Engineer: How does a small helical binder grip a site where aromatic and methionine side chains lie among charged and polar groups? The target is the catalytic domain of mouse phosphodiesterase 10A.

Target sequence: TSEEWQGLMRFNLPARICRDIELFHFDIGPFENMWPGIFVYMIHRSCGTSCFELEKLCRFIMSVKKNYRRVPYHNWKHAVTVAHCMYAILQNNNGLFTDLERKGLLIACLCHDLDHRGFSNSYLQKFDHPLAALYSTSTMEQHHFSQTVSILQLEGHNIFSTLSSSEYEQVLEIIRKAIIATDLALYFGNRKQLEEMYQTGSLNLHNQSHRDRVIGLMMTACDLCSVTKLWPVTKLTANDIYAEFWAEGDEMKKLGIQPIPMMDRDKRDEVPQGQLGFYNAVAIPCYTTLTQILPPTEPLLKACRDNLNQWEKVIRGE

Starting binder: MEEFKKNIRELLEHLKGKPWQIAYFFGYVYSRKDEFSKEELRFIYEEVTKLDPNFGEAFYDLFLKN

Predicted complex (target, then binder):
Amino acid sequence: TSEEWQGLMRFNLPARICRDIELFHFDIGPFENMWPGIFVYMIHRSCGTSCFELEKLCRFIMSVKKNYRRVPYHNWKHAVTVAHCMYAILQNNNGLFTDLERKGLLIACLCHDLDHRGFSNSYLQKFDHPLAALYSTSTMEQHHFSQTVSILQLEGHNIFSTLSSSEYEQVLEIIRKAIIATDLALYFGNRKQLEEMYQTGSLNLHNQSHRDRVIGLMMTACDLCSVTKLWPVTKLTANDIYAEFWAEGDEMKKLGIQPIPMMDRDKRDEVPQGQLGFYNAVAIPCYTTLTQILPPTEPLLKACRDNLNQWEKVIRGE
Amino acid sequence: MEEFKKNIRELLEHLKGKPWQIAYFFGYVYSRKDEFSKEELRFIYEEVTKLDPNFGEAFYDLFLKN
């Protein structure tokens, strides 16, 4: 571990990655050793090389990595991928977000699924899991934030310790709200409210509650961003998502409970139709509203539409 | 109709607290929306709302509002 964060301090990204990282559809790739360095690069580009003490930042990143479990989808790779999408959004909307927001949101994205166990909020509640005793709503998301705070409190890890007391409280609140917003149950109401505000002309980014909603939609967009990659990447990532669904379905079968088709590995031929529905009901509306509010994010919507078309071709046998 | 209601209740009980699975269920219904009567969609709406009012409102907007 000591060697890991010290090695990260000396890591340099290849020039081609530094160029490609600016694209919304950038894929962080298969080489795990590069992912922490990708995140350091994004922090330095978005927030400056003096934004955090490098030693503390590297310790923090390696401890965050250690606290992701080896599950098929909600893992360390997912965390860095989501952070990259946030990076791209922030880079293309320069001047809209404060220094505290930029650093807070990149950290929130990296930490948003900390200690994800592949179990739903309902499973935690049903089996009287200790996390359910602490959190009544958005149980997993509140746990992810709690894990973030715990890592910050480790010796040599508090990357925000140089902030004033007021700024420290503000950044933790930014992170808390952002992580909570990744609860997909909250997305639908949030998007509806934002669309209404946009259509009536009442959306005001100086209004903190409106701003929180925009940031929340950005978090949803980042969390879903596998649907905005180039088709081969999107297709492979869907396999990882279904691997988690199928693992949960297998556990349900062991308990004598028949899983729904999407969680049933024996019904995998229904995957393309399920993806088509998910894009139409969830993903497309997300990126449509995001593009309305933040026009420079339009490449995400275009990529999402392209991937919807690819799933349609799969259904047609093309 | 009584069998349909039983099947929906059992399905949604398994989806409780599983926001990704509920969202994918919405996708399933969306892809086959012509296969559901308005009465069936109304029943699904009511049961989804019992699980989570946020998802209930989303279902209504997708399938019943227009």

Analyst: It has to cover greasy surface without stranding polar groups away from water. Every structure and outcome here is computed, and none is measured. The binder has 66 residues, so all higher residue numbers belong to the target.

Engineer: Binder Gly27, in helix 2, grazes target Gly277 and Phe278. Does Gly27 to Glu improve binding?

Analyst: No, the prediction is a large regression, with no reliable pose. The helix probably passes too close to the target to fit a charged side chain.

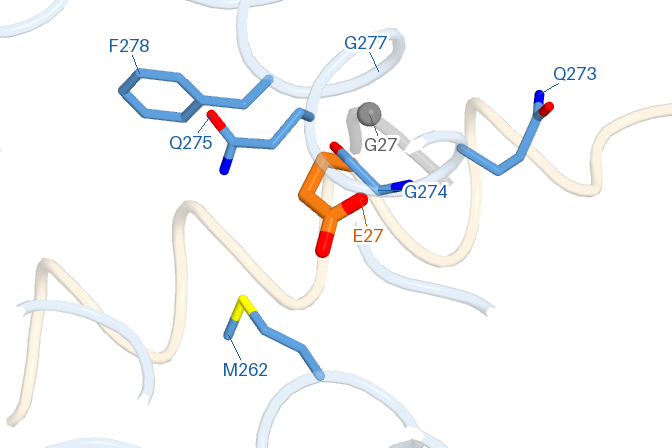
Gly27 to Glu near Gly277 and Phe278, with the old side chain gray, the new one orange and target residues blue. Only one of the repeated predictions is pictured each time, with dashes for its possible hydrogen bonds; the discussion ignores those that don't recur across predictions.

Engineer: Take Gly17 to Val, Lys18 to Arg and Phe55 to Tyr. Gly17 hydrogen-bonds to the backbone of Ser122, Lys18 forms a salt bridge with Glu248, and Phe55 rests on Ala185 and Phe188. Is affinity likely to rise or fall?

Analyst: It is predicted to fall, and the placement becomes uncertain. Valine may strain a turn suited to glycine, though any of the swaps could be responsible.

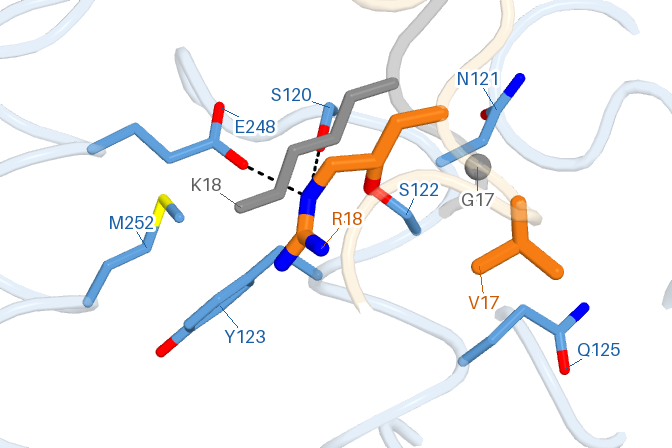
Lys18 to Arg and Gly17 to Val, near Ser122 and Glu248.

Engineer: Tyr24 lies against Tyr242, Phe245, Met262 and Phe278 and hydrogen-bonds to Gln275, while Leu62 touches Ala281. Is Tyr24 to Arg with Leu62 to Phe harmful or helpful?

Analyst: Harmful, by prediction, with no dependable pose. Burying a charge among aromatic rings is a plausible cost, but the bulkier residue at 62 could contribute.

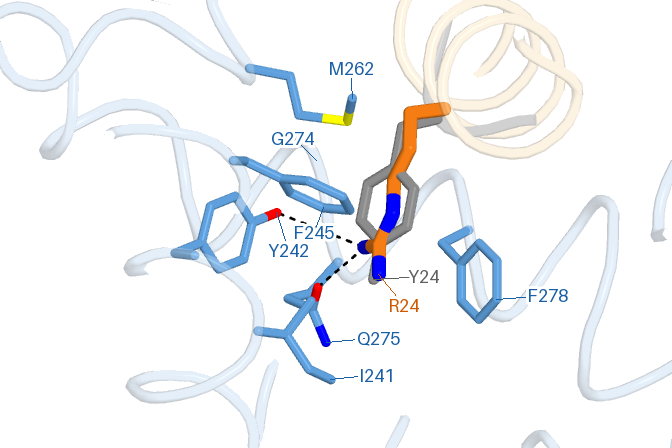
Tyr24 to Arg among Tyr242, Phe245, Met262 and Phe278.

Engineer: What about Lys18 to Glu, Phe25 to Gln and Glu57 to Ile? Lys18 pairs with Glu248, Phe25 brushes Met262, and Glu57 pairs with Lys192. Should that enhance or reduce affinity?

Analyst: It is expected to reduce it sharply, and no clear pose emerges. The swaps remove salt-bridge partners and may set an acid against Glu248, so lost charge matching is a likely reason.

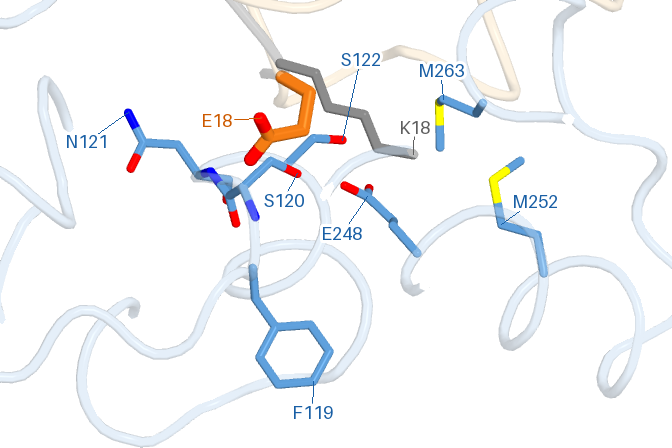
Lys18 to Glu near Glu248, overlaid on the earlier design's pose.

Engineer: Arg32 makes only light contact with Glu270 and Gln273. Does Arg32 to Pro give a weaker or stronger partner?

Analyst: Much weaker in the model, without a trustworthy pose. Proline lacks the amide hydrogen a helix needs, so it probably distorts helix 2.

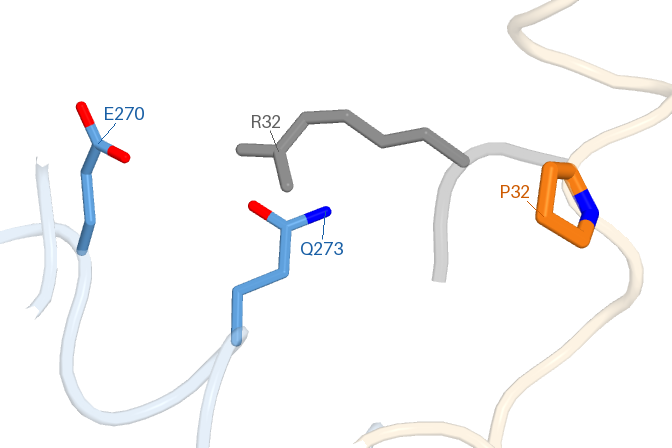
Arg32 to Pro near Glu270 and Gln273, overlaid on the earlier design's pose.

Engineer: Leu15 touches Ile260, Ala23 skims Leu184, Phe188, Phe278 and Val282, and Phe55 covers Ala185 and Phe188. Are Leu15 to Lys, Ala23 to Lys and Phe55 to Ile an improvement together?

Analyst: No, a large predicted regression, with the pose unresolved. Both lysines would face nonpolar surface, and isoleucine may cover less than the ring does. Their effects can't be separated.

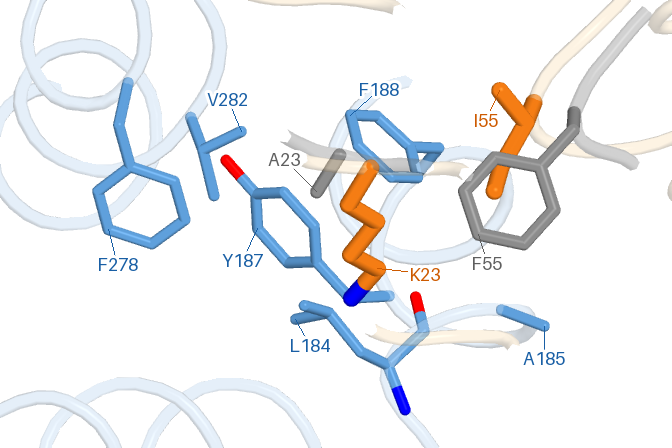
Ala23 to Lys and Phe55 to Ile near Leu184, Ala185 and Phe188, overlaid on the earlier design's pose.

Engineer: Asp61 forms a salt bridge with Lys192. Would Asp61 to Lys gain or lose affinity?

Analyst: It is predicted to lose a great deal, and the binder has no reliable placement. Attraction presumably turns into repulsion, with binder Lys65 already near Lys192.

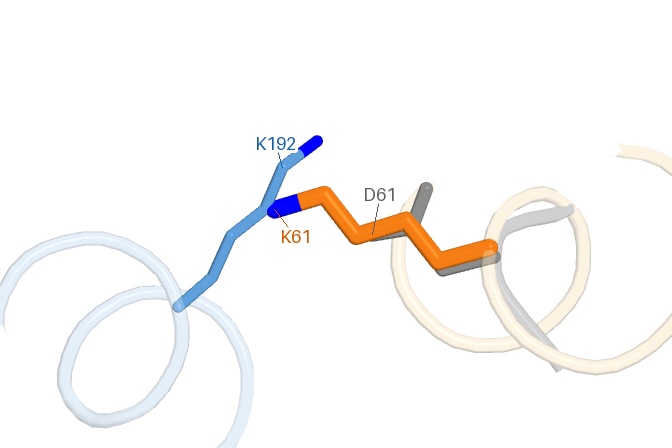
Asp61 to Lys beside Lys192, overlaid on the earlier design's pose.

Engineer: His14 rests on Met252, and Tyr24 sits in the aromatic pocket, bonded to Gln275. Does His14 to Phe with Tyr24 to Phe help or harm?

Analyst: It helps greatly in the prediction, and this variant becomes the working design. Phe14 touches Glu248 and Met263 as well as Met252. Phe24 gives up the hydrogen bond, keeps the pocket contacts and adds Ile241. Both sites seem to welcome a nonpolar ring, although neither swap can claim the gain alone.

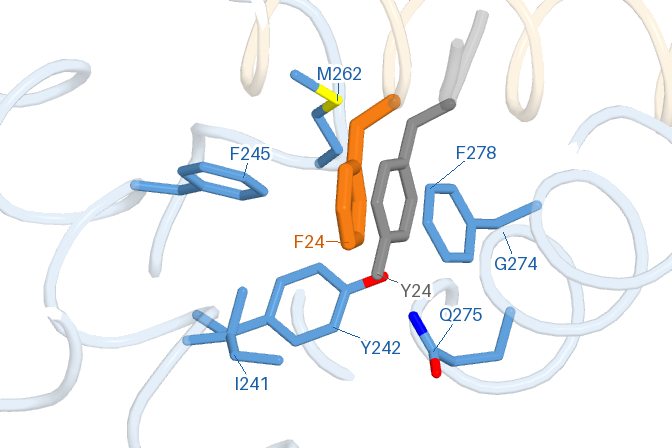
Tyr24 to Phe among Ile241, Tyr242, Phe245, Gln275 and Phe278.

Engineer: Phe24 now fills that pocket, Tyr28 touches Ile260 and Pro261, and Arg32 pairs with Glu270. Would Phe24 to Ile, Tyr28 to Asp and Arg32 to Lys enhance or reduce affinity?

Analyst: A large reduction is expected. The pose shifts, and Ile24 reaches Phe245, Met262 and Gly274 but loses Ile241, Tyr242 and Phe278. Asp28 only grazes Gly274, and Lys32 has no lasting partner. The combined loss of packing and pairing probably explains it.

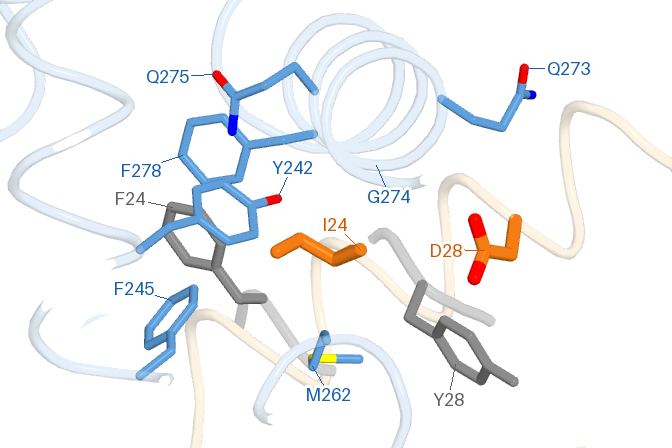
Phe24 to Ile and Tyr28 to Asp, near Phe245, Met262, Gly274 and Phe278.

Engineer: Trp20 presses against His74, Leu184, Asp223 and Leu224. Is the Trp20 to Leu variant weaker or stronger?

Analyst: Stronger, the model suggests, so it becomes the working design. Leu20 leaves those neighbors and settles on Phe245. The bulky indole may fit poorly beside polar His74 and Asp223, so touching more residues need not mean a better fit.

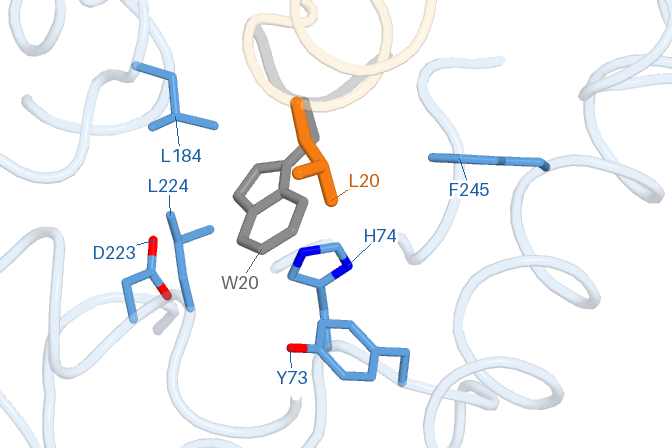
Trp20 to Leu near His74, Asp223, Leu224 and Phe245.

Engineer: Phe14 lies on Glu248 and Met252, and Tyr28 on Pro261. Does Phe14 to Lys with Tyr28 to Phe improve binding?

Analyst: No, a regression is predicted. Lys14 keeps only Met252, forming no salt bridge with Glu248, and Phe28 has no stable contact. Binder Gln21 also loses its hydrogen bond to Glu248. Thinner packing at either swapped position could be the cause.

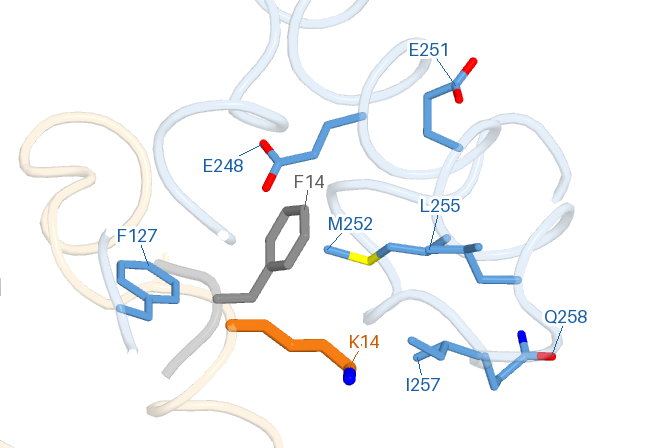
Phe14 to Lys near Glu248 and Met252.

Engineer: Phe24 contacts Ile241, Tyr242, Phe245, Met262 and Phe278. Does Phe24 to Gln gain or lose affinity?

Analyst: It loses affinity in the prediction. Gln24 hydrogen-bonds to Gln275, as tyrosine does, but lets go of Ile241 and Tyr242. This lone swap suggests that filling the pocket with a ring is worth more than that bond.

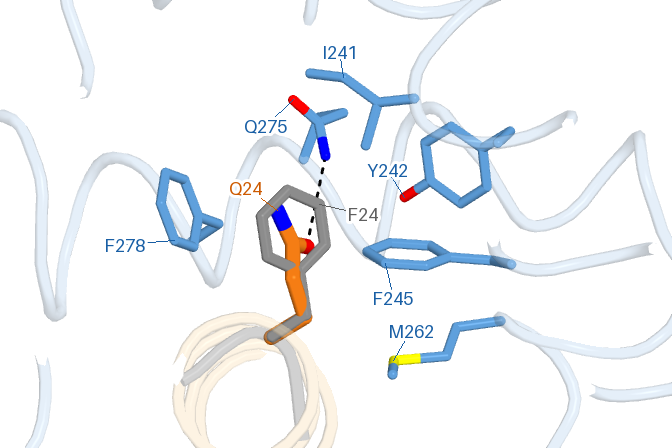
Phe24 to Gln among Ile241, Tyr242, Phe245 and Gln275.

Engineer: Consider Phe14 to Asp, Ser31 to Ala and Asp61 to Ser. The old residues meet Glu248 and Met252, Gln273, and Lys192, respectively. Harmful or helpful?

Analyst: Very harmful, as modelled. Asp14 retains only Met252, Ala31 still touches Gln273, and Ser61 hardly reaches Lys192. Losing the ring and the salt bridge, while bringing an acid near Glu248, probably adds up.

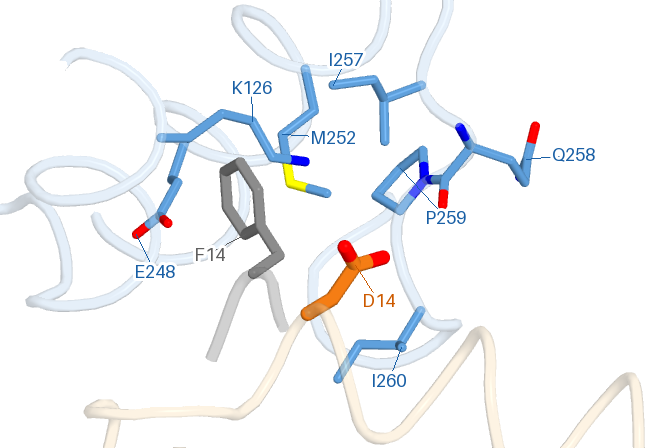
Phe14 to Asp near Glu248 and Met252.

Engineer: Lys16 has no steady target contact in the working design, and Phe25 touches Ile260. Is Lys16 to Met with Phe25 to Ile enhancing or reducing?

Analyst: It is expected to reduce affinity greatly. Yet Met16 touches Leu134 and makes a backbone hydrogen bond to Ser122, while Ile25 keeps Ile260. The contacts don't account for the loss.

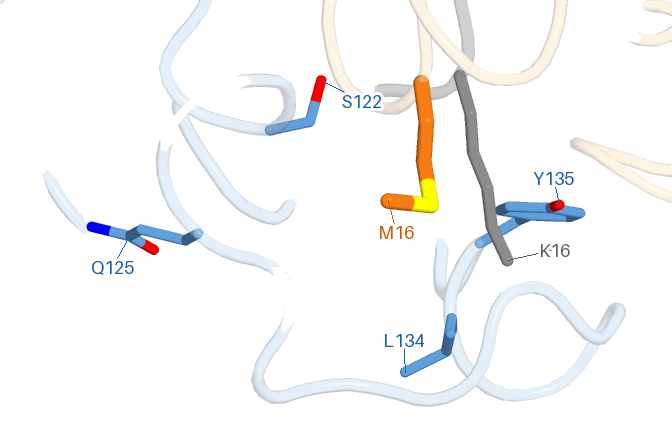
Lys16 to Met near Ser122 and Leu134.

Engineer: Take Asn7 to Gln, Pro19 to Ser and Asp52 to Asn. Asn7 has no regular partner, Pro19 skims Glu141, Asp183, Leu184 and Ala185, and Asp52 grazes Ala185. Weaker or stronger?

Analyst: Stronger, by prediction, and all these swaps enter the working design. Ser19 hydrogen-bonds to Asp183 and rests on Leu184, which binder Ala23 now packs against too. Contacts at 7 and 52 are unchanged. A hydroxyl suits the acidic neighbor, making serine a plausible contributor, but no variant isolates it.

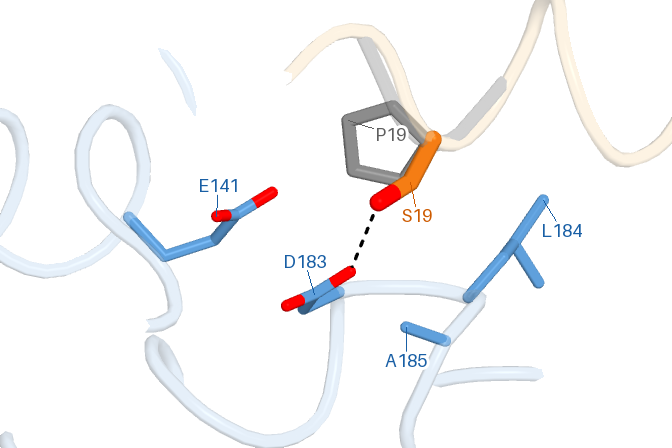
Pro19 to Ser near Asp183 and Leu184.

Engineer: Gln21 touches Phe245 and hydrogen-bonds to Glu248, Tyr28 lies on Pro261, and Glu40 has no steady target contact. Do Gln21 to Leu, Tyr28 to Trp and Glu40 to Gln improve binding?

Analyst: No, predicted binding is about the same, so the working design stands. Leu21 loses the hydrogen bond but adds Met263, Trp28 adds Ile260, and Gln40 stays unengaged. The extra packing may just offset the lost bond and Phe25's lost contact with Ile260.

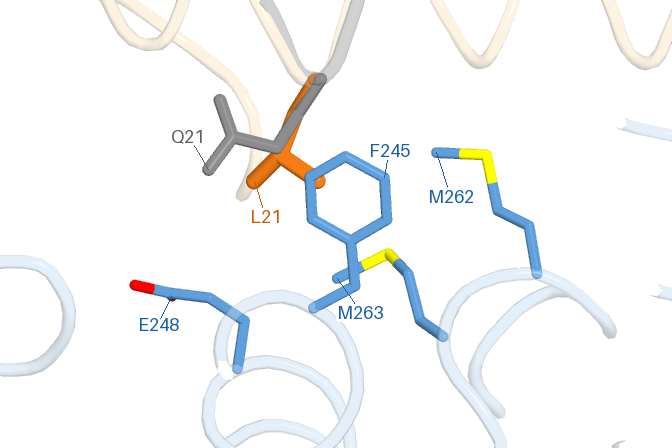
Gln21 to Leu near Phe245, Glu248 and Met263.

Engineer: Phe26 brushes Phe188, and Asn54 touches Ala185. Would Phe26 to Ile with Asn54 to Lys gain or lose affinity?

Analyst: A loss is predicted. Lys54 adds Leu186, but Ile26 has no lasting target contact. Elsewhere, Leu20 gains Phe278, while Ser19, Tyr30 and Leu62 lose their packing on Leu184, Gly277 and Ala281, respectively. Phe26 may help position the helices, though the lysine could also be at fault.

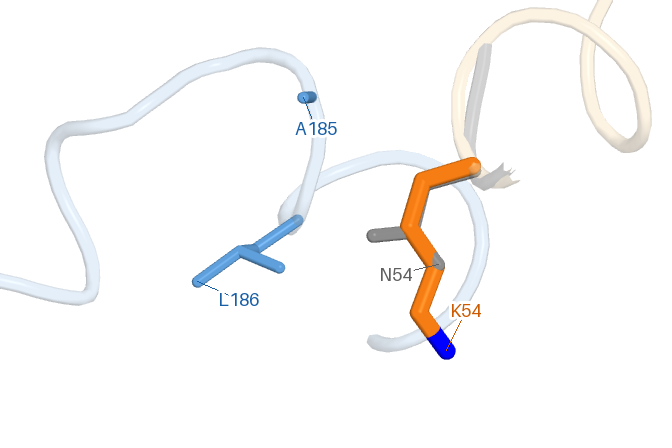
Asn54 to Lys near Ala185 and Leu186.

Engineer: Which design comes out best overall?

Analyst: The one carrying Asn7 to Gln, His14 to Phe, Pro19 to Ser, Trp20 to Leu, Tyr24 to Phe and Asp52 to Asn. It is predicted to bind far better than the starting binder, with a confidently modelled interface.

Final binder: MEEFKKQIRELLEFLKGKSLQIAFFFGYVYSRKDEFSKEELRFIYEEVTKLNPNFGEAFYDLFLKN

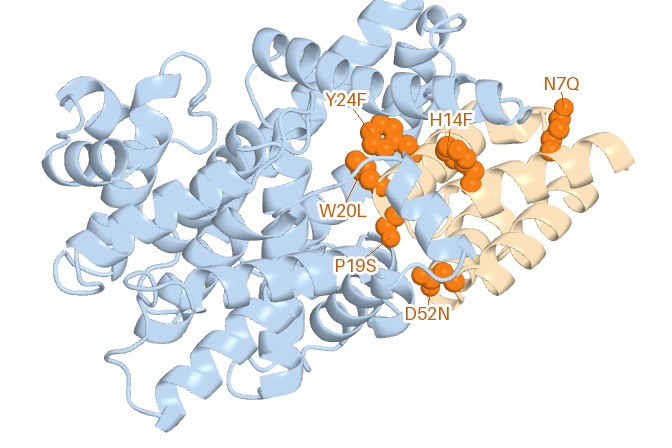
The final complex, with the target pale blue, the binder pale orange and side chains that differ from the start as orange spheres.

Engineer: So what does this target want from a binder?

Analyst: The predictions favor a nonpolar center on helix 2, with a phenyl ring at 24 against Phe245, Met262 and Phe278, leucine over tryptophan at 20, and glycine left at 27. The best design flanks this with Phe14 on Met252 and Phe55 on Leu184, Ala185 and Phe188.

Around the edge, they favor matched polar partners: an acid at 61 for Lys192 and, less certainly, Glu57 for the same lysine, Lys18 for Glu248, Arg32 for Glu270 and Ser19 for Asp183. They disfavor charges against greasy surface, reversed salt bridges, proline at 32, and giving up the ring at 24 for a hydrogen bond.